Tuning a helical minibinder against a PROP1-like PPR protein

Our target is a PROP1-like PPR domain-containing protein from fabids, possibly a single domain of it: MAMASSANKKKPKNNQTPESQFSCNLNFYSKSKDLHSAISLYDTALSQSTRLNQHHFNTLLYLCSISLNDPSTKDLSLRYGFRVFDHMVSNGIKTQ

We start from this 90-residue minibinder: GLKKELIELLKKLAKKDPKVEKLYKIFIKSEENNDDVIDTIIMALVIVVRYIHPDVAEEFVELAEKFFKGDEDSKREIIKKMEKIVDSMQ

A model of the two together, with the target as the first chain:
Amino acid sequence: MAMASSANKKKPKNNQTPESQFSCNLNFYSKSKDLHSAISLYDTALSQSTRLNQHHFNTLLYLCSISLNDPSTKDLSLRYGFRVFDHMVSNGIKTQ
Amino acid sequence: GLKKELIELLKKLAKKDPKVEKLYKIFIKSEENNDDVIDTIIMALVIVVRYIHPDVAEEFVELAEKFFKGDEDSKREIIKKMEKIVDSMQ
Repeated sequence: MAMASSANKKKPKNNQTPESQFSCNLNFYSKSKDLHSAISLYDTALSQSTRLNQHHFNTLLYLCSISLNDPSTKDLSLRYGFRVFDHMVSNGIKTQ
Repeated sequence: GLKKELIELLKKLAKKDPKVEKLYKIFIKSEENNDDVIDTIIMALVIVVRYIHPDVAEEFVELAEKFFKGDEDSKREIIKKMEKIVDSMQ
């Protein structure tokens, strides 16, 4: 989808905290079913040690789960689905 | 509750694969009655089913989509359908 088409959709850009900006961008990519951008966003958050909450994990897992039916994203969805599960365990489930 | 029913499905799948067994062990430690955890387990089941048995994965995804839209009674019926699919994977 071209950048002009993205301008017809609500902009996800928000200059709040890194966590809030991550949430906005992730939600936008989830709605647009853009697994590659969501994964890039996730990898950046990992490199920056951004704290994720259960909503973030669920949004990532949802996007992976709906991307499993497309052969072009199936392997990536499986790989990152399991990666998010591991992250969630080390970070989220025990503290809930 | 719904969490226990879903964890039982994951347990059945865990017998088939070590990666799934690792996931199962993670979720059995959670005693959360949080809806977010229940949704997480559903998405885990979808991913696991695609991983183990891709031929039934599309049916499982459809059930998961209905689960997320459903009320409590619908969710229990959907879990029963998921159980039938998991049991048929033997």

The site is largely helical. Binder helix 3 runs from the target's polar Q54 and N58 across its hydrophobic L61, L68 and F85, while helix 2 meets target F85, D86, M88, V89 and I93. Every structure, and every gain, loss or tie, is a computational estimate rather than a measurement. Each mutant is built on the current lead, and substitution positions always refer to the binder.

Mutant 1. F to L at position 27 is predicted to weaken binding greatly. The original ring, on helix 2, rests against target M88 and I93, and with leucine no reliable pose emerges. A smaller hydrophobic side chain may not fill that space.

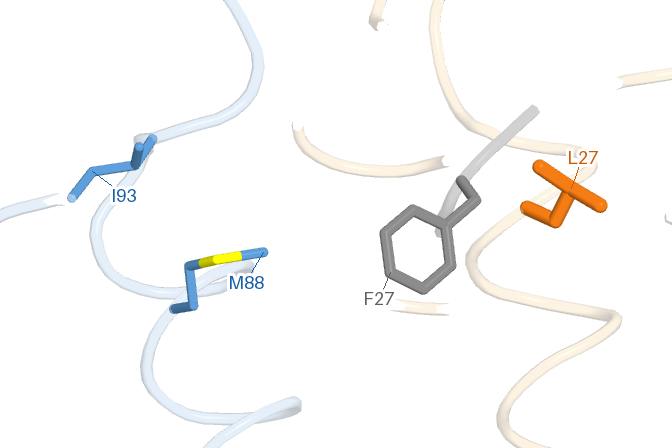
F to L at position 27 beside target M88 and I93, with the old side chain gray, the new one orange and target residues blue. Throughout, dashed lines are the polar contacts of just the one model drawn; the text follows the consensus of the predictions, so the two can differ.

Mutant 2. Relative to the current lead, E to H at position 32 with V to H at position 37 makes a much poorer predicted binder. Neither original residue, in a loop and helix 3 respectively, steadily touches the target, so lost contacts don't explain why the pose becomes uncertain.

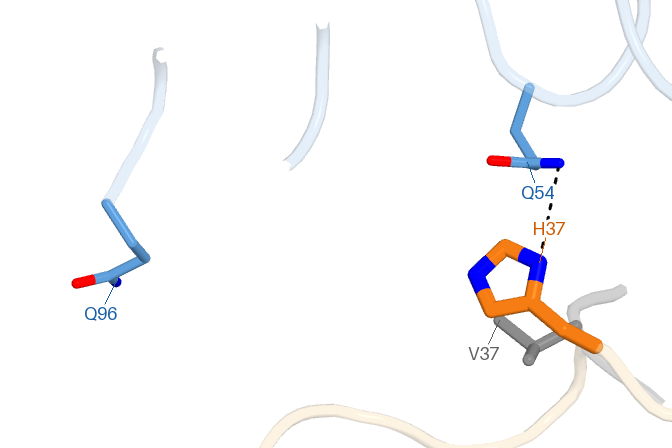
V to H at position 37, with target Q54 and Q96.

Mutant 3. My read on L to I at position 23 with E to L at position 32 is a large predicted loss in affinity. Residue 23 still meets target F85, and residue 32 still has no steady partner. But the pose shifts, and despite new contacts elsewhere, binder I47 leaves target F85 and binder M43 leaves target N58. Either substitution could be responsible.

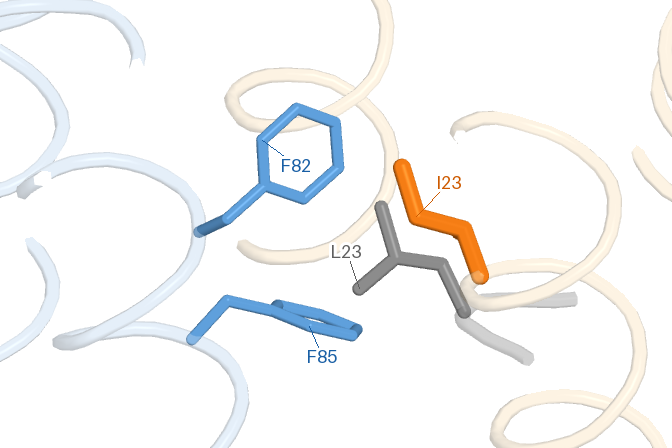
L to I at position 23, with target F82 and F85.

Mutant 4. The variant with R to Q at position 50 and E to K at position 58 is a stronger predicted binder than the current lead. Glutamine keeps arginine's contact with target L68 but trades a hydrogen bond to target N69 for one to the backbone of target S65. Residue 58, on helix 4, only grazes target N69 either way, while binder I47 gains target L61. The shorter, neutral glutamine may fit better, though we can't separate the substitutions. We carry both forward.

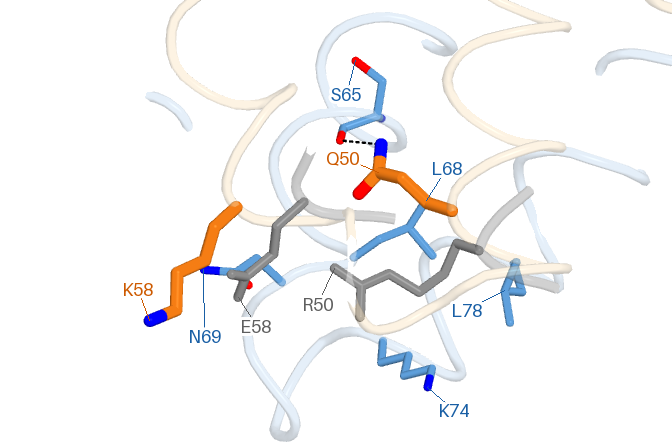
R to Q at position 50 and E to K at position 58, with target S65, L68, N69, K74 and L78.

Mutant 5. The binder bearing D to L at position 36 falls far behind the current lead in the predictions. Aspartate touches target Q54 and forms a backbone hydrogen bond to target N58, whereas leucine holds no steady contact. Binder T40 also loses its bond to target N58. Aspartate may help organize this polar end of helix 3.

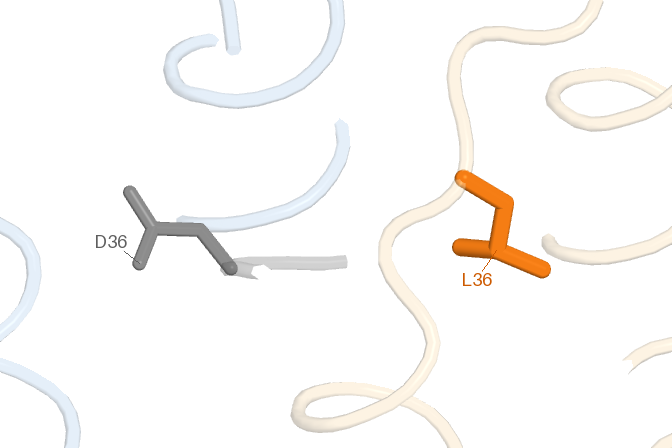
D to L at position 36, with the old binder laid onto the new pose and no target residue near enough to draw.

Mutant 6. Next, F to Q at position 27 with A to G at position 64: probably a far worse binder, by prediction. The ring that touches target I93 becomes a polar amide, and no dependable pose remains. That fits a need for hydrophobic bulk, although glycine could also loosen helix 4, where alanine merely brushes the target.

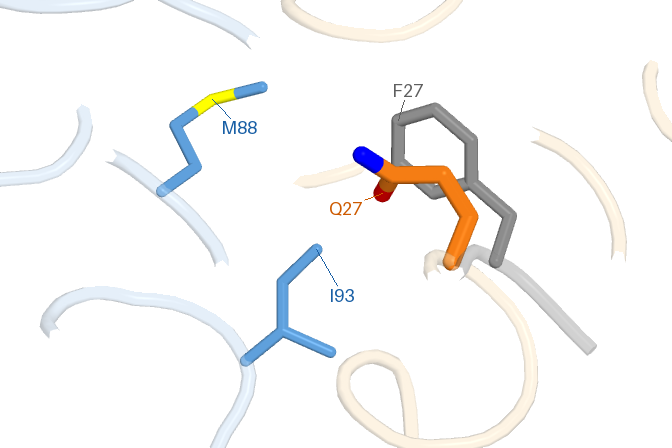
F to Q at position 27, laid onto the earlier pose, with target M88 and I93.

Mutant 7. I to V at position 47 with I to L at position 79 sharply weakens predicted binding. Binder I47, on helix 3, contacts target L61, S65, L68 and F85, while binder I79, on helix 5, has no steady partner. The mutant has no trustworthy pose, and position 47 is the likelier suspect.

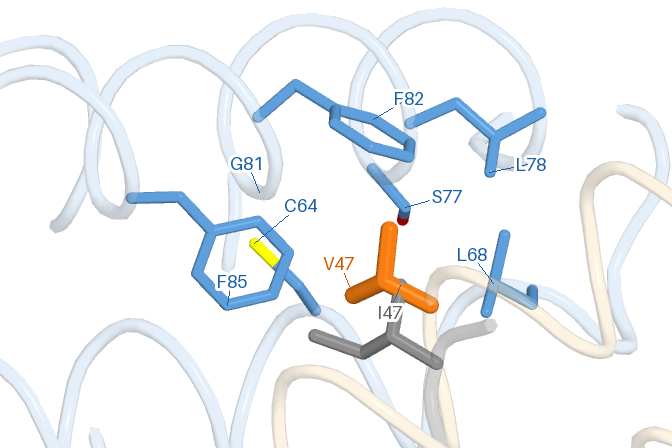
I to V at position 47, laid onto the earlier pose, with nearby target residues including L68, F82 and F85.

Mutant 8. Relative to the current lead, I to V at position 47 alone makes a much poorer predicted binder. Valine keeps target L61 and S65 but loses L68 and F85, and a new salt bridge from binder K19 to target D86 doesn't compensate. Isoleucine's extra carbon seems necessary to span this hydrophobic patch.

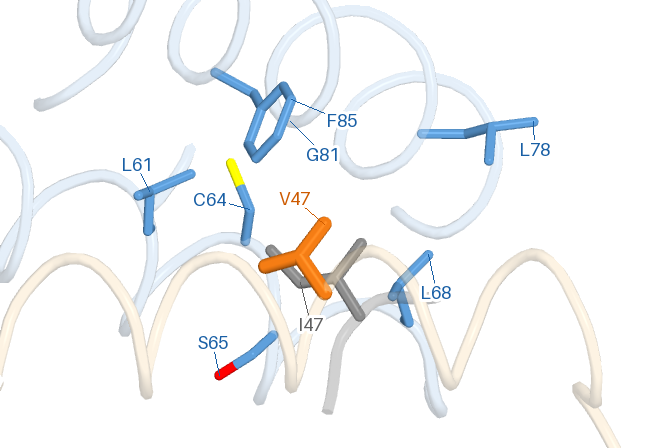
I to V at position 47, with surrounding target residues including L61, S65, L68 and F85.

Mutant 9. My read on K to N at position 22 is no real difference in predicted affinity. Lysine's salt bridge to target D86 disappears with nothing replacing it, perhaps because water competes well for such charges. We keep lysine.

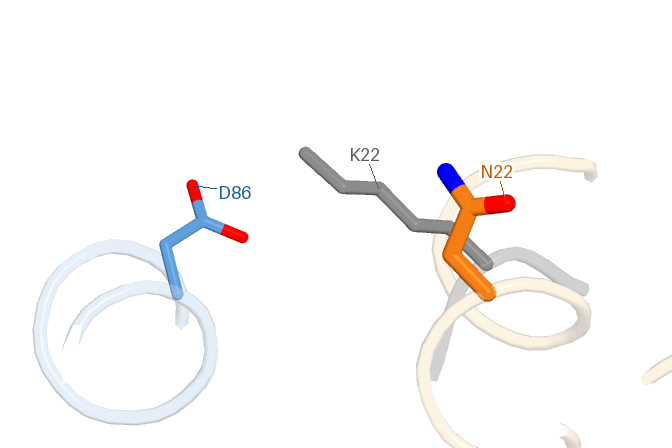
K to N at position 22, with target D86.

Mutant 10. Set against the current lead, the variant with M to H at position 43 is a stronger predicted binder. Histidine keeps methionine's contacts with target L61 and Y62 and adds a hydrogen bond to target N58. A ring that both packs and hydrogen-bonds plausibly suits this border between polar and hydrophobic surface. The pose also shifts, moving binder F27 from target I93 to M88, while binder I47 leaves target L68 and gains G81. This becomes the current lead.

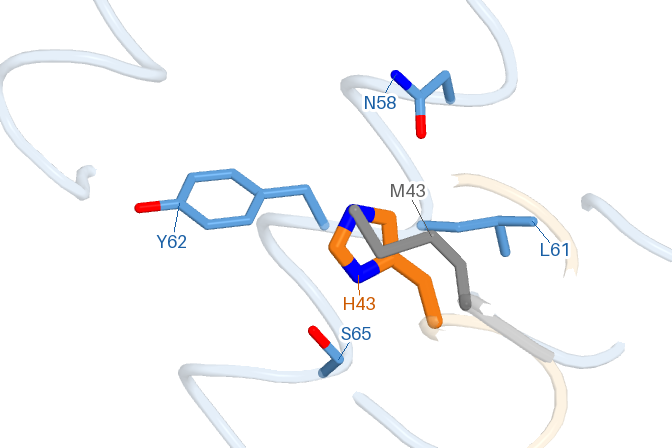
M to H at position 43, with target N58, L61, Y62 and S65.

Mutant 11. The binder bearing I to M at position 26 and V to I at position 46 is predicted to outperform the current lead. Methionine keeps target V89 and also reaches M88, while residue 46 stays against target S65 with a larger side chain. Either could improve the packing, and we carry both forward.

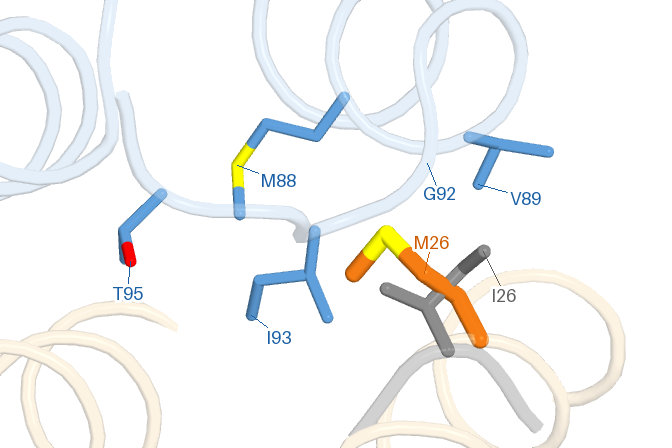
I to M at position 26, with target M88, V89, G92, I93 and T95.

Mutant 12. Now I to V at position 47 with V to I at position 48: expected to be a far worse binder. Residue 47 gives up target L61, G81, F82 and F85, keeping S65 and picking up C64 and L68. Residue 48 leaves target F85 and only skims F82. Enlarging the neighbor apparently cannot make up for shortening residue 47.

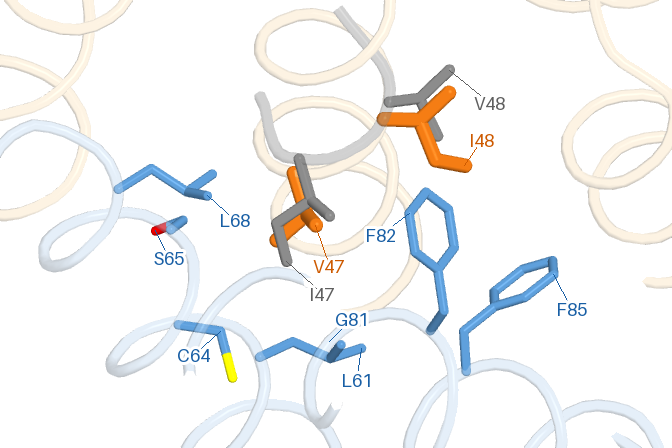
I to V at position 47 and V to I at position 48, with target residues including L61, L68, F82 and F85.

Mutant 13. K to N at position 22, on the updated lead, leaves predicted binding about as it is. Lysine now lies against target V89, and asparagine does the same, so the charge again seems dispensable. Lysine stays.

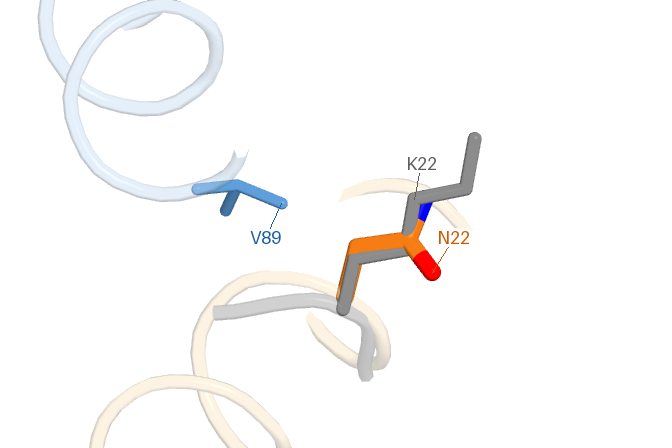
K to N at position 22, with target V89.

Mutant 14. Relative to the current lead, S to E at position 30 with D to T at position 39 makes a much poorer predicted binder. Loop residue 30 has no steady partner either way, and residue 39 loses only a faint touch on target N58. Elsewhere, binder K22, F27 and T40 lose contacts with target V89, M88 and N58 respectively, suggesting an indirect effect.

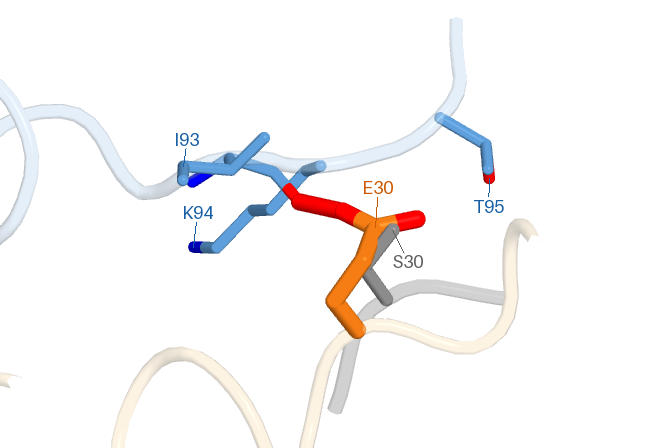
S to E at position 30, with target I93, K94 and T95.

Mutant 15. My read on D to Q at position 36 with H to N at position 43 is a loss in predicted affinity. Glutamine settles against target Q54, which aspartate now only brushes. Asparagine keeps histidine's bond to target N58 and contact with L61, but loses Y62. The hydrogen bond may not suffice without the ring, though position 36 could share the blame.

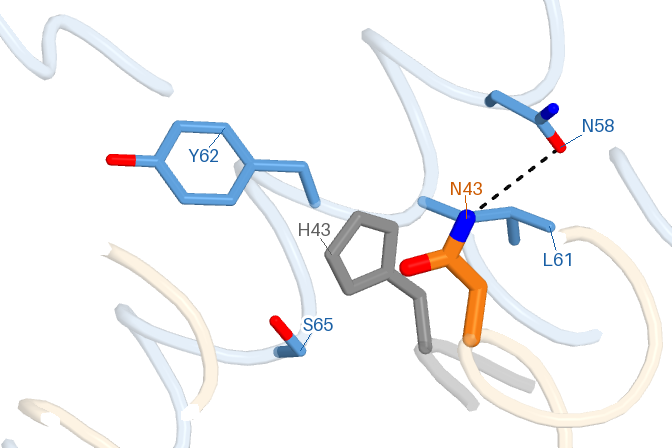
H to N at position 43, with target N58, L61, Y62 and S65.

Mutant 16. The variant with H to K at position 43 and Y to E at position 51 is a far weaker predicted binder, with no convincing pose. Charged side chains replace both the ring beside target N58, L61 and Y62 and the ring against target F82. Burying either charge could be costly.

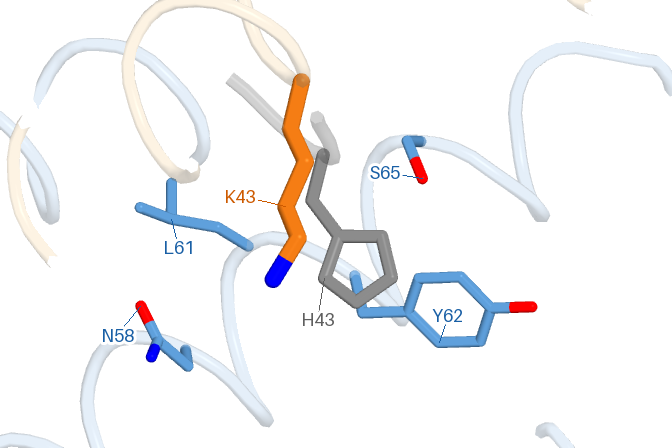
H to K at position 43, with target N58, L61, Y62 and S65.

Mutant 17. The binder bearing M to V at position 26 is predicted to perform like the current lead. Valine keeps target V89 but loses M88, so that extra reach appears inessential. We retain methionine.

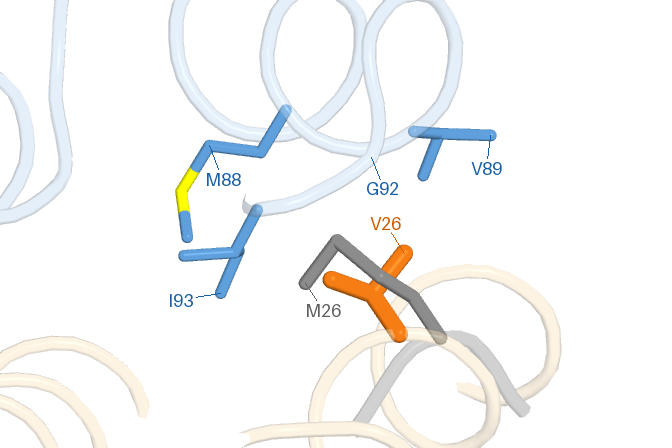
M to V at position 26, with target M88, V89, G92 and I93.

The best design overall is mutant 11, with a confidently modelled interface and far better predicted binding than the start. It carries M26, H43, I46, Q50 and K58: GLKKELIELLKKLAKKDPKVEKLYKMFIKSEENNDDVIDTIIHALIIVVQYIHPDVAKEFVELAEKFFKGDEDSKREIIKKMEKIVDSMQ

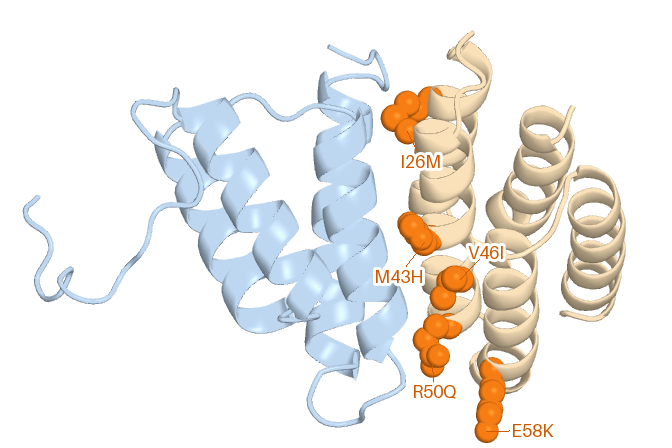
The final complex, with the target pale blue, the binder pale orange and side chains that differ from the start as orange spheres.

So what does this target want? The predictions favor a hydrophobic center on binder helix 3, with isoleucine at 47 spanning target L61, F82 and F85, supported by binder A44, V48 and Y51. At the polar end, they favor binder T40 hydrogen-bonding to target Q54 and N58, and histidine at 43 combining a bond to target N58 with ring packing. On helix 2, they favor phenylalanine at 27 against target M88, while position 22 tolerates asparagine and position 26 valine. Binder I46, Q50 and K58 belong to favorable pairs, with their individual contributions unresolved.

The predictions argue against shrinking residues 27 or 47, putting leucine at 36, or charging 43 and 51 together. They also counsel care around positions 30 to 39, where substitutions with little direct target contact accompany large predicted losses.